Engineer: The target is a polymerase beta nucleotidyltransferase domain-containing protein from Bacillales incertae sedis.

Target sequence: MVDLDKAIPMVIQVLNEQFSPYFIILFGSYAHGNRTPESDLDIAFLSEKESDLYVCFLTAQTLSEKIGVPVDLVDLQAASTVLRAQIMSTGKMIDVKDPLKKDKFHMYTYSQYARLNEERRPILERIAKEGKIFDR

Starting minibinder: SEKKDRAIEMLKNVFKDEFEEDGDEDFIDEDYIGEIAEPFFRVFLHILKNGYDFEDIEELRELILGMDEEDFDELMEIMEEVAEEEQ

Here is the predicted structure of the unmutated complex.
């Protein structure tokens, strides 16, 4: 079993150095107390830009070595709408550098998920890409 | 404040009606619907306090799903009063 009191500061430090995230979320079994010795440590983050997939993979490996359990990193910029909504609704914030960006991302994610119909999807995706609110 | 509570309640009511009409999803429940109104309120307030244009207001209208024009105009009036109180 991993000691979360020691693991969380390591996650925050490494992710801040690598990705400068607006916020970091713990999700999955570790967030809900259902972990086993074989459980992955599931971490999500949001940064200004989508991270390089290979860099994200290497960062997860670095964290896994430091912490002693497999770490799964999710870049919320690259995640599907369903995965974003699941993480935002069930996860636990472990670091919030920019509360406003967090609220904006939560707002956009909810709107996109609540209206999973093809007639509205292009409009919401355009807003998410071009949204002036997010940039302010 | 009473105006803040009014605005959040309007948002909750709109989101609740949308949830009931479209059916249940695994993660969307009544507790979560109540919680999501707070991020919307805070972003809306921030925009009003920090300068905005027509496109900002149009974007907010499009993101608040299920709110008709009359309700949005009422919400806008309340939000402007909240922003003035916090200046």
């Amino acid at each position: 079993m991993v000691d979360l009191d020691k693991a969380i500061p390591m996650v925050i430090q490494v992710l801040n150095e690598q990705f400068s995230p607006y916020f970091i979320i713990l999700f999955g079994s570790y967030a809900h107390g259902n972990r086993t010795p074989e459980s992955d440590l599931d971490i999500a983050f949001l940064s200004e830009k989508e991270s390089d997939l290979y860099v994200c993979f290497l960062t997860a490996q670095t964290l896994s070595e430091k912490i002693g359990v497999p770490v799964d990193l999710v870049d919320l910029q690259a995640a599907s709408t369903v995965l974003r909504a699941q993480i935002m609704s069930t996860g636990k914030m472990i670091d919030v550098k920019d509360p406003l960006k967090k609220d904006k991302f939560h707002m956009y994610t909810y709107s996109q998920y609540a209206r999973l119909n093809e007639e509205r999807r292009p409009i919401l995706e355009r807003i998410a890409k071009e949204g002036k609110i997010f940039d302010r | 404040s009473e105006k803040k509570d009014r605005a959040i309640e309007m948002l909750k009511n709109v989101f609740k009606d949308e949830f009931e009409e479209d059916g249940d999803e695994d993660f969307i429940d009544e507790d979560y619907i109540g919680e999501i109104a707070e991020p919307f309120f805070r972003v809306f307030l921030h925009i009003l306090k920090n300068g905005y244009d027509f496109e900002d207001i149009e974007e907010l209208r499009e993101l608040i799903l299920g709110m008709d024009e009359e309700d949005f105009d009422e919400l806008m009036e309340i939000m402007e009063e909240v922003a003035e109180e916090e200046q």

Analyst: All structures and binding effects here are model predictions, so experiments might show something different.

Engineer: The first round makes P39->E and V43->G in the binder's second helix. What happens?

Analyst: Computed binding drops sharply, so the start remains the running best. P39 sits against the target's D103 and H106, and V43 against D103, K104 and M107, but the variant has no reliable pose. Glutamate may repel D103, while glycine gives up packing and tends to loosen a helix.

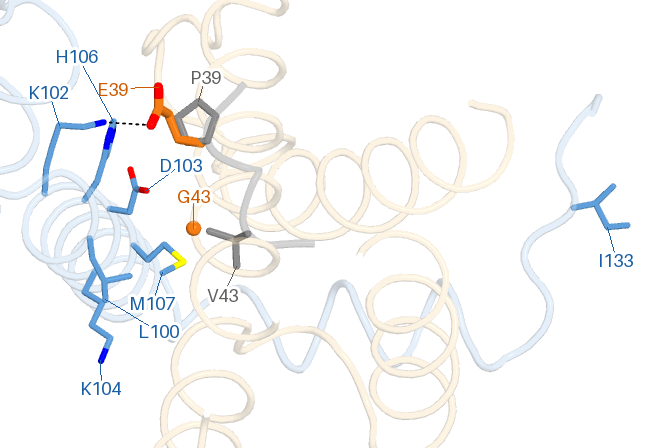
P39->E and V43->G near target D103, K104, H106 and M107, with old side chains gray, new ones orange and target residues blue. Here and below, any dashes link polar atoms that lie close in one sampled model; the discussion ignores those that don't recur across predictions.

Engineer: What about I36->L in the second helix with D56->E in the third?

Analyst: The modelled interaction is about as strong as before, and neither is kept. L36 still touches the target's Y110 but loses H106, and binder Y32 comes off Y110. The longer E56 retains the salt bridge to target R136 and also reaches K132. Gains and losses may cancel.

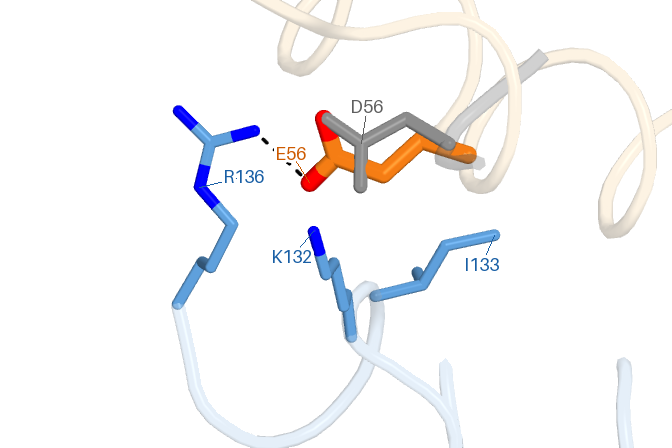
D56->E beside target K132, I133 and R136.

Engineer: And G51->Y in a loop, with L63->N in the third helix?

Analyst: The calculation strongly disfavors them, so both are dropped. G51's backbone hydrogen-bonds to target R136, and L63 lies against target M107 and Y108. No dependable pose remains. Tyrosine may strain a turn suited to glycine, and polar asparagine is probably a poor match for that greasy patch.

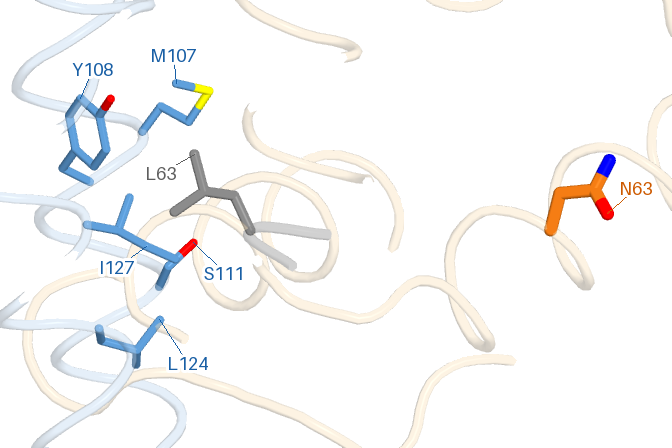
L63->N near target M107, Y108 and S111, overlaid on the earlier pose.

Engineer: How do E59->P and L63->F, both in the third helix, fare?

Analyst: The variant is predicted to bind far more weakly and is discarded. E59 normally hydrogen-bonds to the target's Y108 and the backbone of K132 and I133. Proline cannot make those bonds and may kink the helix, while phenylalanine could crowd L63's site. With the pose uncertain, these are inferences.

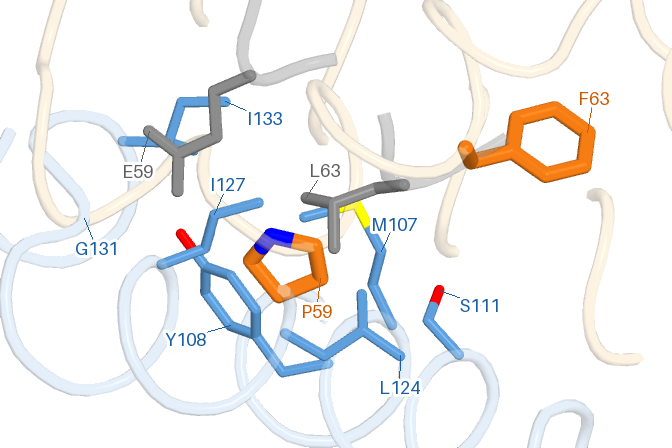
E59->P and L63->F near target M107, Y108 and I133, overlaid on the earlier pose.

Engineer: Suppose V43->S comes with the loop mutation L65->M.

Analyst: That badly underperforms in silico, with no trustworthy pose, and the start stays. Methionine is a mild replacement for L65, which rests on target S111 and R115. Serine, like glycine, offers less nonpolar bulk than V43 against target M107, making it the likelier culprit, though neither substitution appears alone.

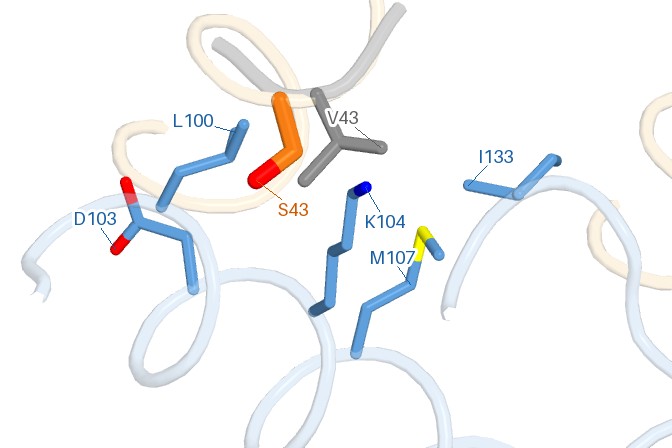
V43->S near target D103, K104 and M107, overlaid on the earlier pose.

Engineer: What do D53->E, in a loop, and E59->A do?

Analyst: The modelled interaction gets much weaker, and both are rejected. The binder shifts: E53 only grazes target K104 instead of pairing with K132, and A59 settles against M107 and Y108 without glutamate's hydrogen bonds. Binder I47 also leaves target I133. E59's bonds may help fix the binder's position.

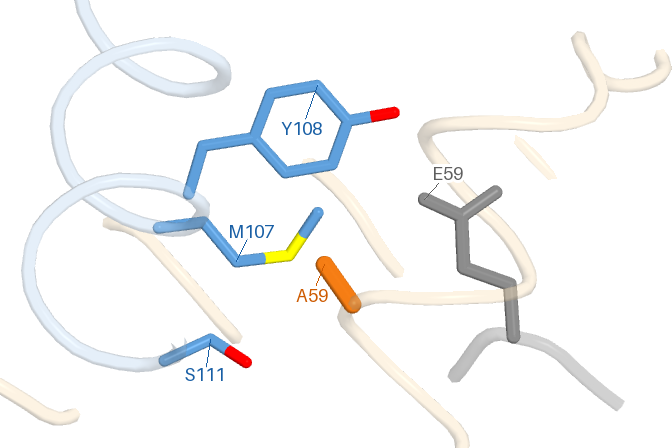
E59->A near target M107, Y108 and S111, with the old binder overlaid on the new pose.

Engineer: How about D53->S with E62->D in the third helix?

Analyst: Computed binding falls steeply, so neither carries forward. Serine cannot form D53's salt bridge to target K132. Aspartate is shorter than E62, which leans on target I127, and is less suited to helices. Either could matter, but the model cannot place this variant with confidence.

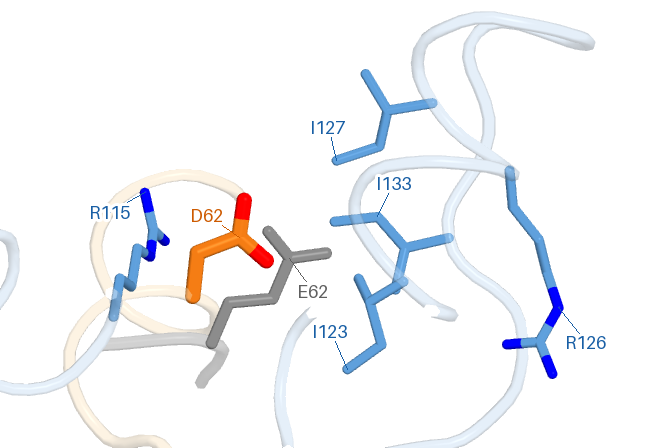
E62->D near target R115, I123 and I127.

Engineer: And two lysines, F15->K in the first helix and E59->K?

Analyst: They are heavily disfavored by the calculation and set aside. No convincing pose emerges. F15 loses the ring that lies against target Y110, and position 59 swaps a hydrogen-bond acceptor for a positive donor, probably ill suited to the same partners. All three replacements for E59 accompany large predicted losses, although always with another mutation.

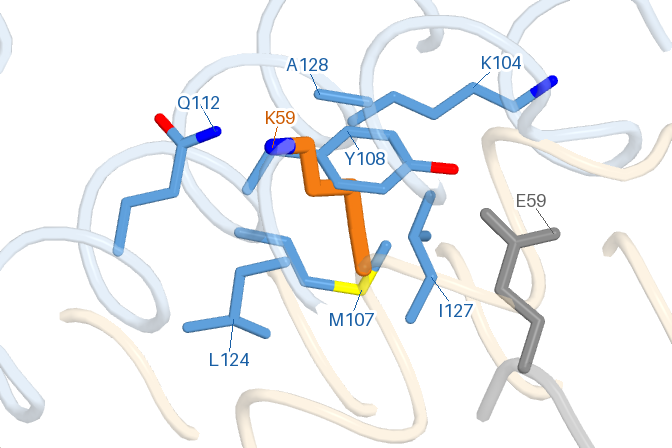
E59->K near target Y108, L124 and I127, overlaid on the earlier pose.

Engineer: What comes of E18->D in the first helix and Y32->N in the second?

Analyst: Computed binding goes up, and this becomes the running best. D18 gives up the salt bridge to target R115 and just brushes Y110. N32 only skims target S89, where tyrosine touched S89, H106 and Y110. Binder I28 gains contact with Y110, but D53's salt bridge and E59's bond to the I133 backbone disappear. The contacts don't readily explain the gain.

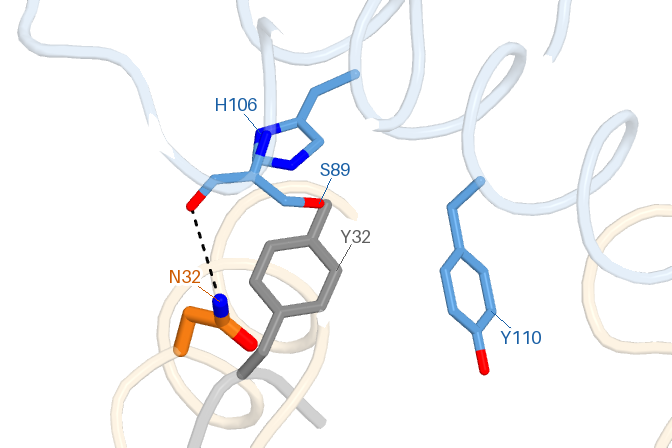
Y32->N beside target S89, H106 and Y110.

Engineer: From there, what if N32->Y is paired with F40->H in the same helix?

Analyst: That design is predicted to bind much more weakly, so N32 and F40 stay. Y32 regains target S89 and H106, but the pose moves and binder I28 leaves Y110. H40 touches target M107 and Y110 as phenylalanine does, yet its polar ring may suit them less. Undoing Y32->N could also contribute.

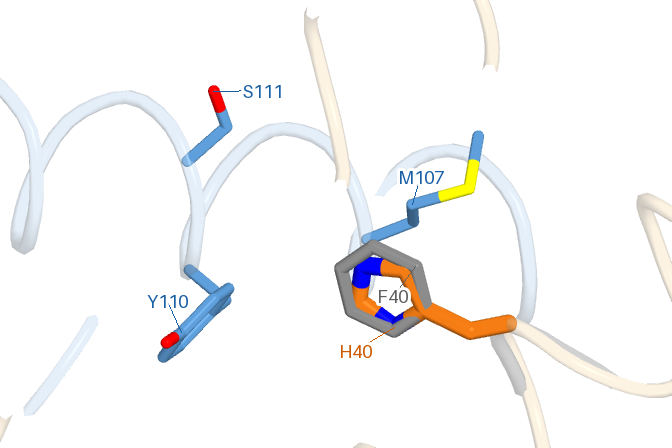
F40->H beside target M107, Y110 and S111.

Engineer: And D18->E with F41->Y in the second helix?

Analyst: The pair underperforms in silico and is not kept. Here E18 reaches target A114 and comes close to the like-charged E118, without regaining R115. Binder I28 again loses Y110. Position 41 has no stable target contact either way, so repulsion at 18 is plausible, though tyrosine could affect the binder's fold.

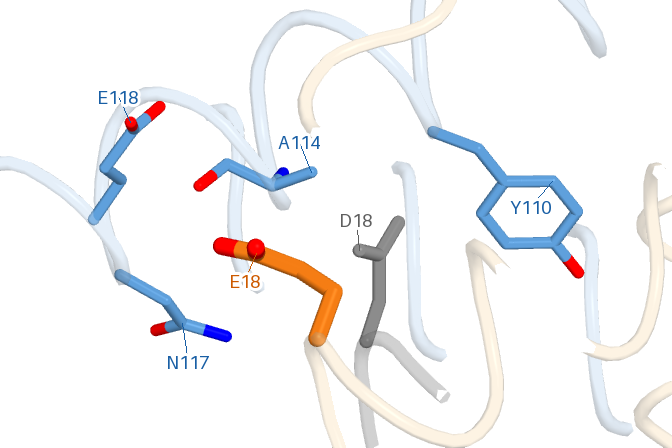
D18->E near target Y110, A114 and E118.

Engineer: Where do I36->V and E62->Q lead?

Analyst: The modelled interaction gets stronger, and both join the running best. The smaller V36 keeps isoleucine's contact with target Y110. E62 by now only brushes target R115, and neutral Q62 has no consistent partner in this prediction. So little changes at the interface that the cause is unclear.

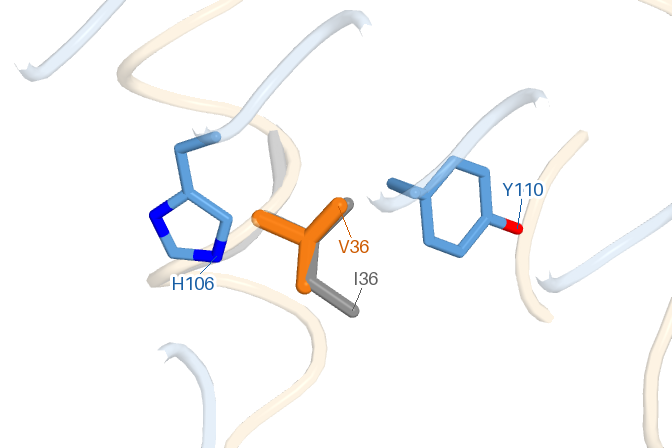
I36->V beside target H106 and Y110, with the old binder overlaid on the new pose.

Engineer: What about P39->A and H46->Y, both in the second helix?

Analyst: This variant outperforms the running best in silico and replaces it. A39 still meets target D103 and H106, and Y46 still meets L100. Binder N32 now rests on S89, V36 reaches H106 and E55 pairs with K132, while D26 loses a hydrogen bond to Y113 and I28 leaves Y110. Alanine may regularize the helix and tyrosine may cover L100 better, but their effects can't be separated.

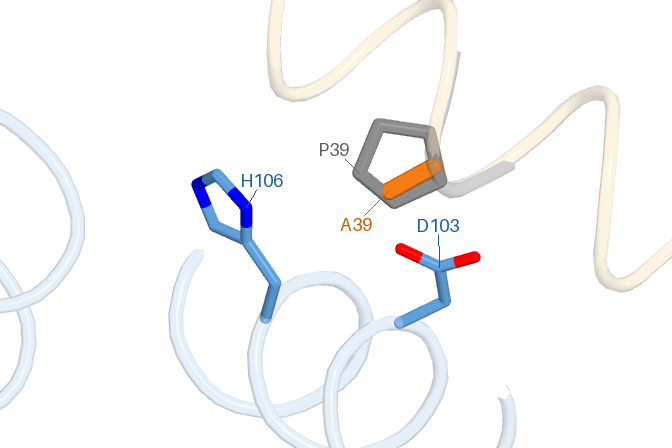
P39->A against target D103 and H106.

Engineer: How does the loop mutation F27->E do with V36->L?

Analyst: Computed binding goes down a long way, and both are dropped. F27 nestles against target A85, Q86, T90 and Y113, whereas glutamate makes no lasting contact. The binder's E55 salt bridge goes too. L36 keeps valine's partners, and leucine was tolerated earlier, so the lost ring is the stronger suspect.

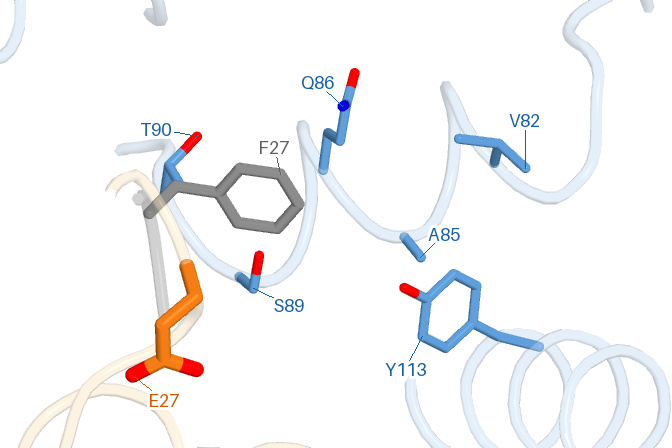
F27->E near target A85, Q86, T90 and Y113.

Engineer: And F19->V in the first helix with D22->N in the following loop?

Analyst: Predicted binding is essentially unchanged, so the running best stands. V19 loses phenylalanine's contacts with target Y110, Y113 and A114, while N22, previously an unengaged aspartate, grazes N117. Binder E59 adds packing on Y108, and D18 nears target E118. Either F19's contacts matter little or other changes compensate.

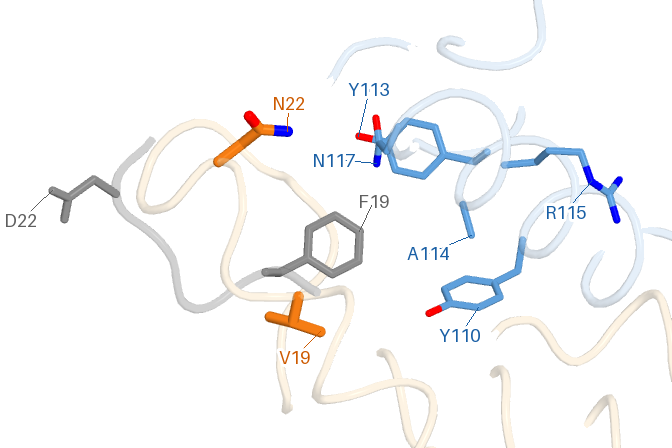
F19->V and D22->N near target Y110, Y113, A114 and N117.

Engineer: What if V36->L comes with D24->L in that loop?

Analyst: The calculation disfavors this by a wide margin, and neither is adopted. L24 finds target Y113, where aspartate had no regular partner, and L36 keeps H106 and Y110. But the binder shifts, parting its F27 from A85, I47 from I133 and E55 from K132. The new hydrophobic contact may pull it out of place, though leucine at 36 could also fit less well than valine.

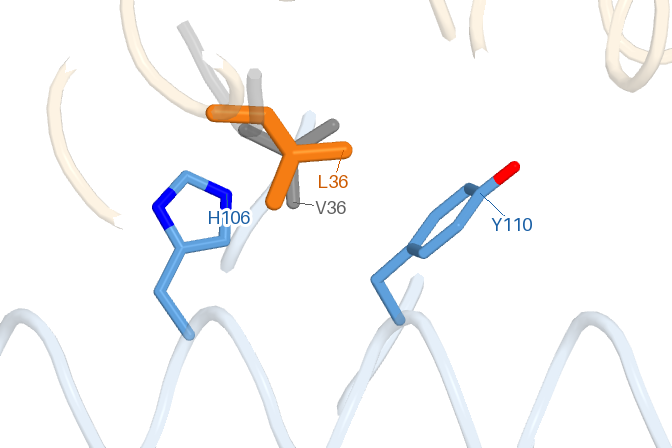
V36->L beside target H106 and Y110.

Engineer: And E55->K with D56->P in the third helix?

Analyst: The modelled interaction becomes far weaker, so both are rejected. The salt bridges to target K132 and R136 vanish, the pose moves, binder I47 leaves I133, and E59 loses Y108 and G131. Lysine probably repels this positive patch, and proline may distort the helix.

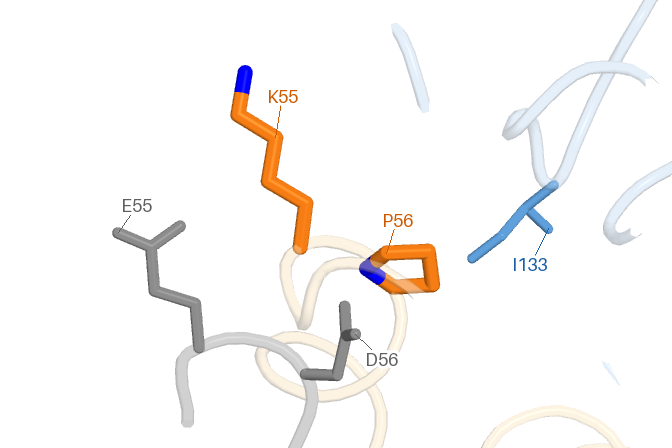
E55->K and D56->P near target I133, with the old binder overlaid on the new pose.

Engineer: Which design comes out best overall?

Analyst: The one from round thirteen, carrying E18->D, Y32->N, I36->V, P39->A, H46->Y and E62->Q. It is predicted to bind far more tightly than the start, with a confidently modelled interface.

Its sequence: SEKKDRAIEMLKNVFKDDFEEDGDEDFIDEDNIGEVAEAFFRVFLYILKNGYDFEDIEELRQLILGMDEEDFDELMEIMEEVAEEEQ

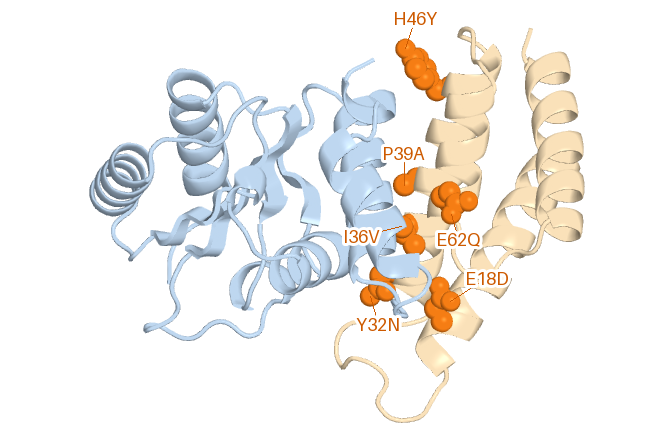
The whole final complex, with the target pale blue, the binder pale orange and side chains that differ from the start as orange spheres.

Engineer: So what does this target want from a binder?

Analyst: The predictions favor nonpolar side chains along the target helix bearing M107, Y108 and Y110: binder F15, V36, F40, V43 and L63. They also favor an aromatic F27 against target A85 and Y113, with binder I47 and L60 covering I133. Glutamate at 59 supplies hydrogen bonds to target Y108 and the K132 backbone, while acids at 55 and 56 meet K132 and R136. The favored design also has short side chains at 18, 32 and 39, tyrosine over target L100 and neutral glutamine at 62.

The calculation tends to disfavor polar or undersized replacements in the packed core, proline in the third helix, an acid facing target D103 and lysine near K132. Extra contacts are no guarantee of a predicted gain, especially when the pose shifts. Since every mutation comes with a partner, each of these single-position preferences is an inference.